Nanobody against the FAD assembly factor SdhE: residue-by-residue notes on the interface

The target is SdhE, an FAD assembly factor from Alphaproteobacteria; the chain used may be one domain of it. SdhE proteins help attach the FAD cofactor to succinate dehydrogenase. The binder is a nanobody of 125 residues, numbered straight along the chain.

Target sequence: MSSLKETPEARRKRLLWRASHRGMREMDLLLGGFARTHLDRLTGSELDELEAIIGLPDRELMGWILGDHPVPQLQATATLKALLSFRP

Starting nanobody: QVQLVESGGGSVQAGGSLRLSCVASGDISNIAVIGWFRQAPGKEREGVAALVINLRFRYYADSVKGRFTVSLDNAKNTVYLQMNSLKPEDTALYYCAARLYSTVVSSNPQENFYWGQGTQVTVSA

Co-folded model of the target and the binder:
Amino acid sequence: MSSLKETPEARRKRLLWRASHRGMREMDLLLGGFARTHLDRLTGSELDELEAIIGLPDRELMGWILGDHPVPQLQATATLKALLSFRP
Amino acid sequence: QVQLVESGGGSVQAGGSLRLSCVASGDISNIAVIGWFRQAPGKEREGVAALVINLRFRYYADSVKGRFTVSLDNAKNTVYLQMNSLKPEDTALYYCAARLYSTVVSSNPQENFYWGQGTQVTVSA
Repeated sequence: MSSLKETPEARRKRLLWRASHRGMREMDLLLGGFARTHLDRLTGSELDELEAIIGLPDRELMGWILGDHPVPQLQATATLKALLSFRP
Repeated sequence: QVQLVESGGGSVQAGGSLRLSCVASGDISNIAVIGWFRQAPGKEREGVAALVINLRFRYYADSVKGRFTVSLDNAKNTVYLQMNSLKPEDTALYYCAARLYSTVVSSNPQENFYWGQGTQVTVSA
């Protein structure tokens, strides 16, 4: 029985914790701040986008923040654009 | 709209120092990232150092870590690049560049930046 399906509430708590505990202060502020501000309002597809962003290495995210390399089209989601515009 | 004006370039001998300045004007409260790129002859433009403003984060390329320092003077709306222990490999046209919070992410991220005109740095052996 696949009864291990995460509730939406548990998913949001897990994503908040991961966004806030990256081991890099600057990413904790950016991702953690974004998650605290937006998680309750995100839909299922937006949560999927955020989870994908949280799963990326900090070096990749920082490269996009700095403009060092392009964001692949498939990863240039509305959630990523909102993160890059977020003021922590 | 943001305008960026660089100054401070010049010629020095290896081991010398220079300080570049970039004065920002216009919609400066909307700047998310501001910093320095450089382009040497025959090479692609590369990021050198930057400030991510609201994170108070200073980024440096590996080739300049420990030698270059980026800083901000809020009162003058000026970003500095202090370049110490210069090497001939640092010879390049140095650009100030800024990305705004409202900038849409694209396939060419450097199109999301406002650019200065550039200031030449030449380091002789």

The site on the target is largely greasy. Helix residues L29, L30, M62, W64, I65, L66 and L84 supply most of the nonpolar surface, and loops add G67, H69, P70, V71, F86 and P88. Charge sits around it: R25, E26, K81 and, near the C-terminal end, R87. The starting nanobody was modelled with all three CDRs on this surface. Both the structures and the effects on binding come from a prediction model's reading of the interface, and nothing was measured in a lab.

Each step below changed three binder residues at once and was compared with the template, meaning the best design so far.

1. Step 1 combined I28→T + F57→Y + S107→G. The triple variant's predicted affinity for the target increased plainly, so all three substitutions entered the template. In CDR2, Y57 kept the contacts F57 had with the target's M24, E26 and M62. In CDR3, G107 gained a backbone-to-backbone hydrogen bond with V71, where S107 had made only slight contact. Residue 28 in CDR1 had no steady contact either way. A likely reason is that glycine's small size let the loop sit closer to V71, though the three effects can't be separated.

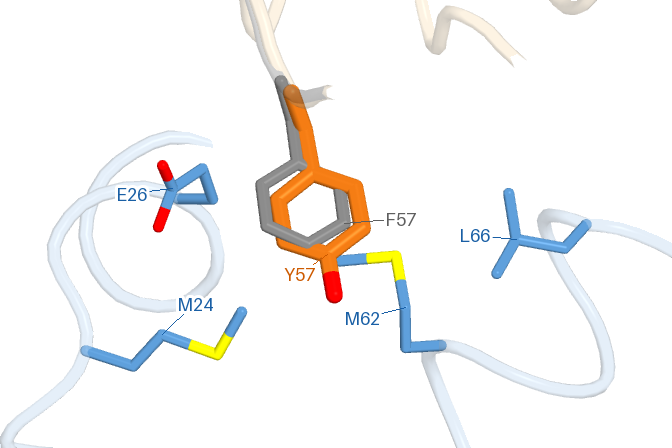
F57→Y in CDR2, with the old side chain in gray, the new one in orange and the target's M24, E26, M62 and L66 in blue. Dashes in these pictures mark polar contacts in a single prediction; the text follows the consensus of the predictions, so the two can differ.

2. Step 2 combined V33→I + Y59→A + Y101→D. If this set is introduced, the predicted verdict for binding will be a large impairment, so the template stayed as it was. There, V33 (CDR1) touched the target's I65, Y59 (CDR2) lay against L66, and Y101 (CDR3) covered S85, F86 and R87 while its backbone hydrogen-bonded to S85. The variant had no dependable placement on the target. Losing two aromatic rings from a greasy surface probably hurt, but the blame can't be divided.

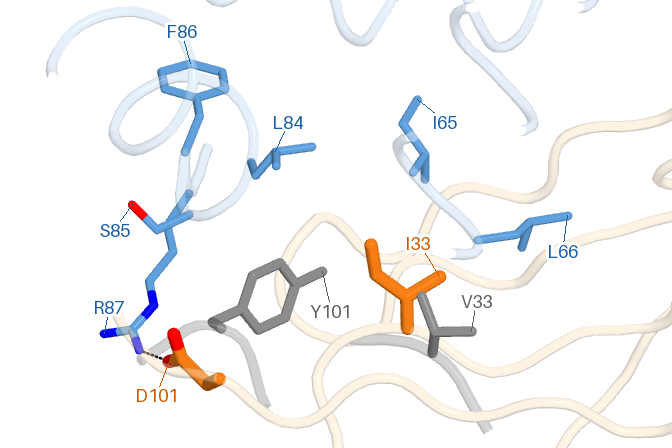
Y101→D and V33→I, shown with the target's I65, L66, L84, S85, F86 and R87.

3. Step 3 combined L55→W + Y59→F + Y101→L. The short version: likely much worse binding, by prediction, and the template was kept. L55 in CDR2 had been resting on the target's E26 and L30, with Y59 and Y101 in the roles just described. None of the three new residues could be placed with confidence. Tryptophan is much bulkier than leucine and may not fit at 55, while leucine at 101 gives up the aromatic ring.

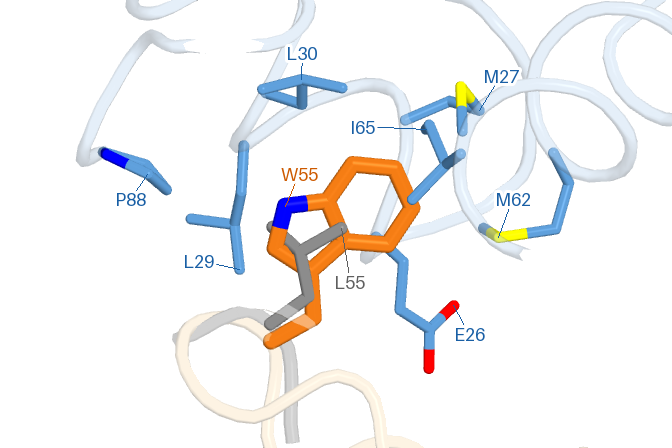
L55→W laid onto the earlier design's pose, with the target's E26, M27, L29, L30, M62, I65 and P88.

4. Step 4 combined S29→N + Y59→N + F113→W. It is worth a look, because it isn't predicted to move binding to the target much either way; the template was not replaced. N29 in CDR1 kept the backbone hydrogen bond to the target's R87, which fits a contact that doesn't use the side chain. N59 still lay against L66. In CDR3, W113 shifted from G67 to L66, one nonpolar neighbor for another, which probably explains why a larger aromatic was tolerated.

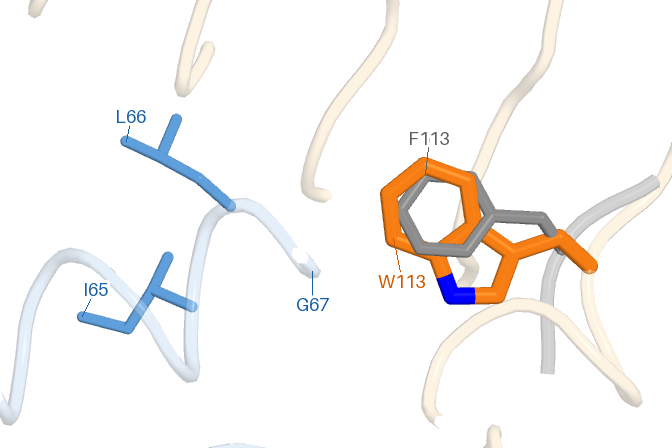
F113→W in CDR3, beside the target's I65, L66 and G67.

5. Step 5 combined R56→F + Y57→L + Y101→G. Here the set is predicted to lower binding sharply, and none of it was carried forward. R56 had no steady partner on the target, whereas Y57 sat on M24, E26 and M62, and Y101 on S85, F86 and R87. The variant's pose was not trustworthy. Two aromatic side chains went at once, and glycine at 101 has no side chain to cover anything, so a loss of contact area is the likeliest reading.

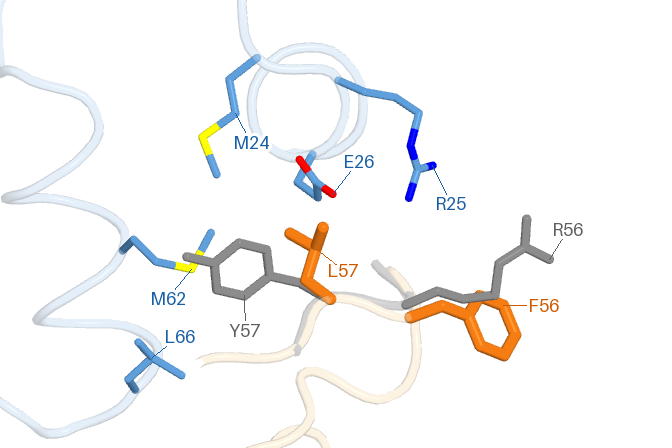
Y57→L and R56→F laid onto the earlier design's pose, near the target's M24, R25, E26, M62 and L66.

6. Step 6 combined N30→D + G107→S + P109→T. The variant's predicted affinity for the target increased by a large margin, and all three substitutions joined the template. In CDR1, N30 had only grazed the target's R87, while D30 formed a salt bridge with it. S107 kept the backbone bond to V71 and added side-chain contact. P109 had leaned on G67, H69 and P70; T109 touched W64 instead, and its side chain hydrogen-bonded to the backbone of H69. Nearby, V105 gained a backbone hydrogen bond to K81, and Q110's side chain gained one to the backbone of G67. Opposite charges meeting at R87 are a sensible part of the explanation, but no variant isolates it.

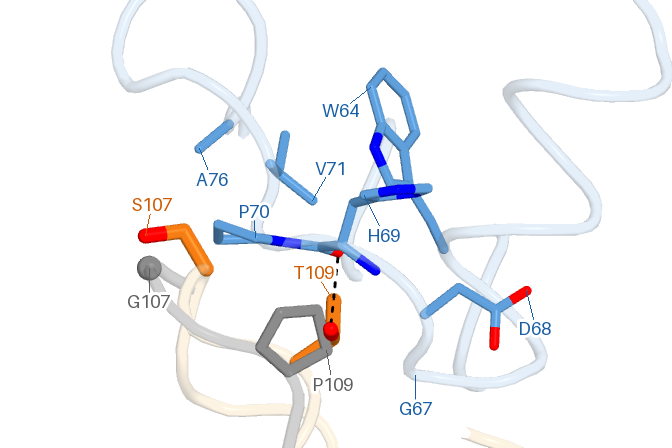
P109→T and G107→S in CDR3, with the target's W64, G67, D68, H69, P70, V71 and A76.

7. Step 7 combined N54→I + L55→K + Y101→E. If this set is introduced, the predicted verdict for binding will be a large impairment; the template held. N54 had been touching the target's P88, and L55 had been covering E26, L30 and P88, with a backbone hydrogen bond to R25. No reliable pose came back. Lysine brings a charge to a spot where leucine had greasy contacts, a plausible cost, although E26 is close by and the contacts don't settle the matter.

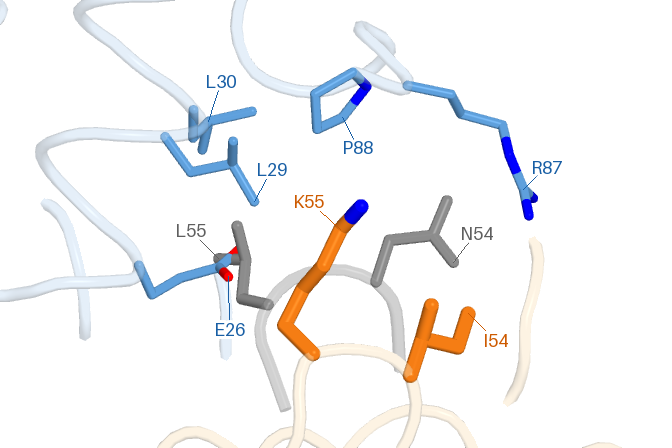
L55→K and N54→I in CDR2, with the target's E26, L29, L30, R87 and P88.

8. Step 8 combined Y57→F + T109→G + Q110→R. The variant's predicted affinity for the target decreased strongly, so the template was unchanged. F57 held the same three target residues as Y57, and R110 kept a side-chain hydrogen bond to the backbone of G67. The visible damage was at 109, where glycine only grazed G67 and P70, having lost W64 and the bond to H69. Glycine has no side chain to replace threonine's contacts, which probably mattered. Contacts by R99, Y101 and V105 also thinned out.

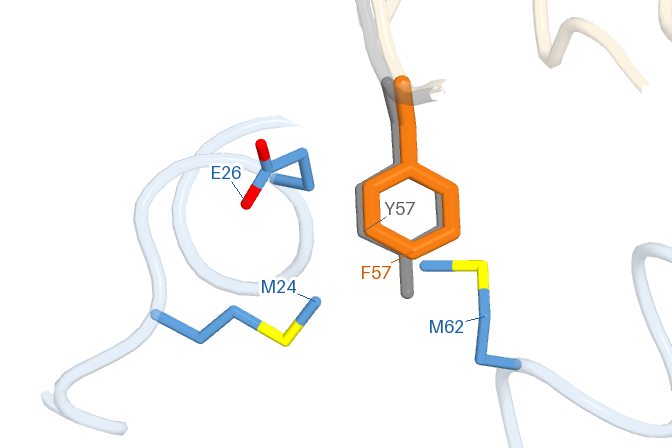
Y57→F in CDR2, against the target's M24, E26 and M62.

9. Step 9 combined Y57→H + Y101→Q + T109→K. The short version: likely much worse binding, again only as predicted, with no change to the template. Y101 was by now touching the target's P88 as well as S85, F86 and R87. Glutamine is polar and has no ring to spread over that patch, a likely weakness. All three substituted positions lost their defined placement, so their shares remain unknown.

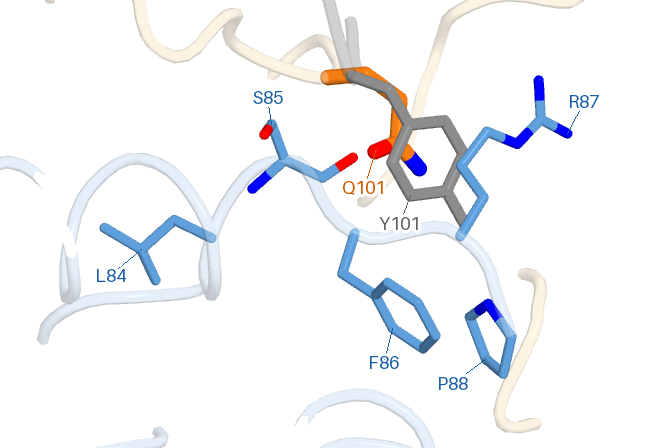
Y101→Q in CDR3, near the target's L84, S85, F86, R87 and P88.

10. Step 10 combined S29→Q + D30→Y + V52→Q. Here the set is predicted to lower binding by a large amount, and the template carried on. D30→Y removed the negative charge facing the target's R87, and V52→Q put a polar side chain where valine had met I65. Either could plausibly hurt. The model gave no firm position for the variant, so there are no new contacts to compare.

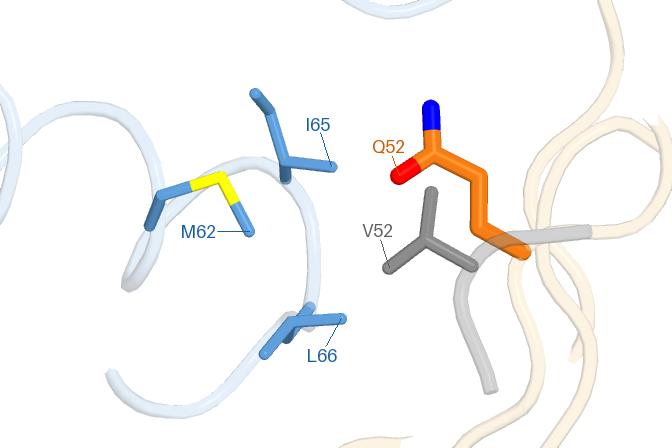
V52→Q in CDR2, with the target's M62, I65 and L66.

11. Step 11 combined S29→D + Y57→F + T109→P. It is worth a look, because it is predicted to impair binding to the target plainly, yet with a readable interface; the template stayed. D29 kept its backbone bond to R87, and F57 kept all its contacts. P109 moved onto D68, H69 and P70, giving up W64 and the side-chain hydrogen bond. Proline's side chain can't make that bond, which may account for part of the loss.

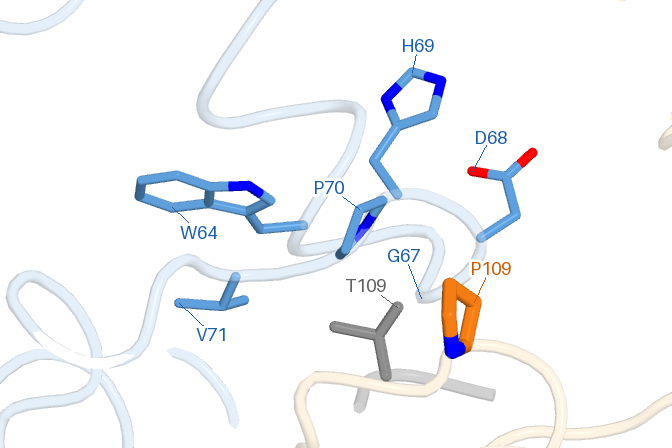
T109→P in CDR3, with the target's W64, G67, D68, H69, P70 and V71.

12. Step 12 combined D30→Q + Y57→M + V105→T. The variant's predicted affinity for the target decreased greatly, and the template was retained. Glutamine is neutral, so the salt bridge to the target's R87 could not survive, a reasonable suspect. Methionine also replaced the ring over M24, E26 and M62. V105 had offered a backbone hydrogen bond to K81. The variant's interface was too uncertain to apportion the loss.

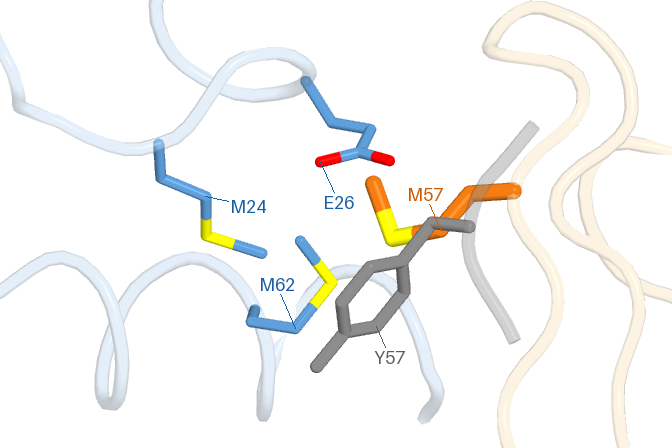
Y57→M in CDR2, above the target's M24, E26 and M62.

13. Step 13 combined V33→M + N54→G + L55→F. If this set is introduced, the predicted verdict for binding will be a large impairment, and the template remained in place. V33 had been against the target's I65, N54 against P88, and L55 against E26, L30 and P88. Phenylalanine is nonpolar like leucine but larger, so size may be the trouble at 55. With no settled pose, that is only a guess.

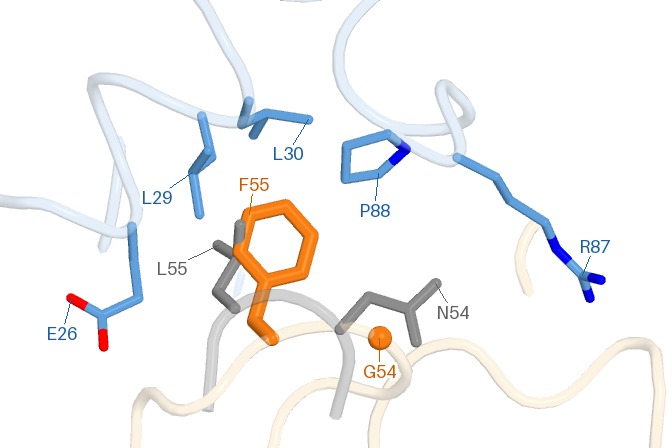
L55→F and N54→G in CDR2, with the target's E26, L29, L30, R87 and P88.

14. Step 14 combined D30→N + Y57→F + T109→P. The short version: likely far worse binding, according to the prediction, so the template stood. It shares two substitutions with step 11. N30 still hydrogen-bonded to the target's R87, but the salt bridge was gone. P109 again lost W64 and the bond to H69, and F57 again kept its contacts. The larger drop than in step 11 fits a cost for losing the charge at 30, though step 11 also carried S29→D.

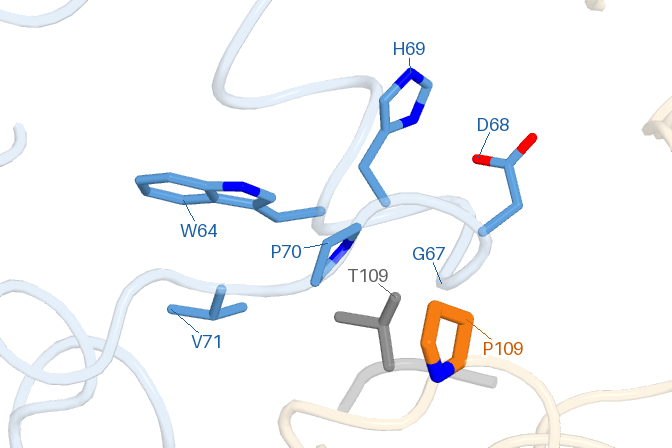
T109→P in CDR3, this time from step 14, with the target's W64, G67, D68, H69, P70 and V71.

15. Step 15 combined N54→A + R99→N + Y101→N. Here the set is predicted to lower binding heavily, and the template was kept. The side chain of R99 in CDR3 had hydrogen-bonded to the backbone of the target's I65 and L84. Asparagine is shorter and may not reach, and at 101 it lacks the ring. None of the substituted residues had a credible placement.

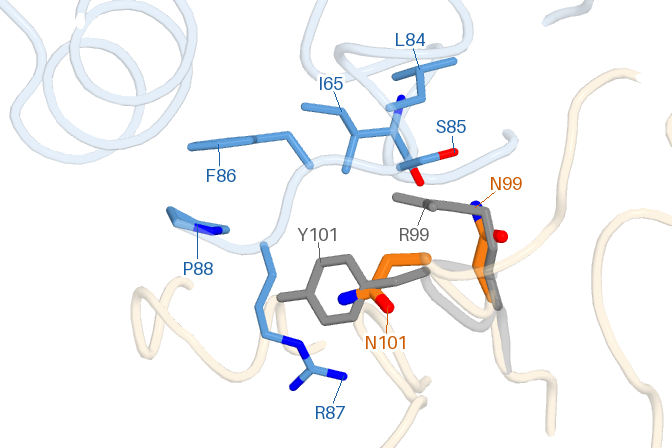
Y101→N and R99→N laid onto the earlier design's pose, with the target's I65, L84, S85, F86, R87 and P88.

16. Step 16 combined S29→G + R99→M + Y101→T. It is worth a look, because it is predicted to impair binding to the target severely; the template did not change. Methionine can't hydrogen-bond as R99 did to the backbone of I65 and L84, and threonine is far smaller than tyrosine over S85, F86, R87 and P88. Both are likely contributors, but the pose was again unresolved.

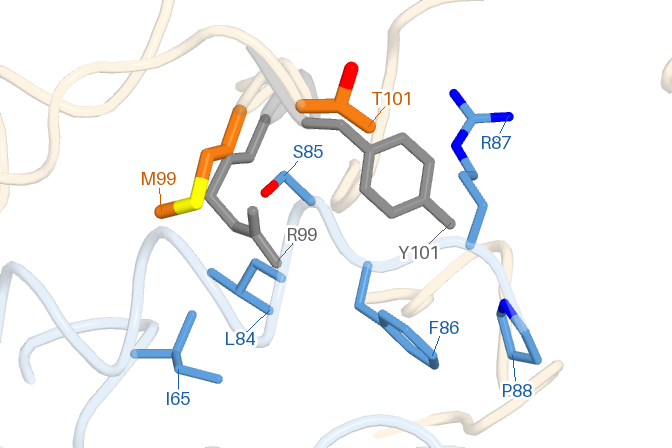
Y101→T and R99→M in CDR3, with the target's I65, L84, S85, F86, R87 and P88.

The best design overall is therefore the template from step 6, predicted to bind far better than the starting nanobody, with a moderately confident interface. It differs from the start by I28→T, N30→D, F57→Y and P109→T; residue 107 went to glycine and came back to serine.

Final nanobody: QVQLVESGGGSVQAGGSLRLSCVASGDTSDIAVIGWFRQAPGKEREGVAALVINLRYRYYADSVKGRFTVSLDNAKNTVYLQMNSLKPEDTALYYCAARLYSTVVSSNTQENFYWGQGTQVTVSA

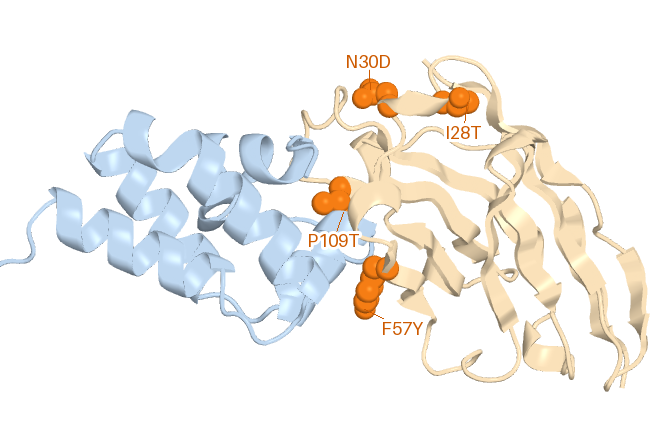
The whole final complex, with the target in pale blue, the nanobody in pale orange and the side chains that differ from the start as orange spheres.

What this target wants from a binder, as far as the predictions go, starts with an aromatic at 101 over S85, F86, R87 and P88. Seven non-aromatic replacements there all sat in variants that fell sharply, though always with company. An acidic residue at 30 is favored opposite R87; tyrosine, glutamine and asparagine all appeared in losing sets. Position 109 favors threonine, which reaches W64 and the backbone of H69, over glycine, lysine or proline. At 55, leucine is the safe choice, since larger aromatics and lysine all came with large losses. Keep small nonpolar residues at 33 and 52 against I65, and arginine at 99 for its hydrogen bonds. Position 57 favors an aromatic on M24, E26 and M62; tyrosine and phenylalanine made the same contacts, so the preference between them is unproven. There is more freedom at 29, where asparagine was tolerated and the contact is through the backbone, at 59, where asparagine passed, and at 113, where tryptophan did. Avoid stripping rings from the greasy patch or removing the negative charge facing R87.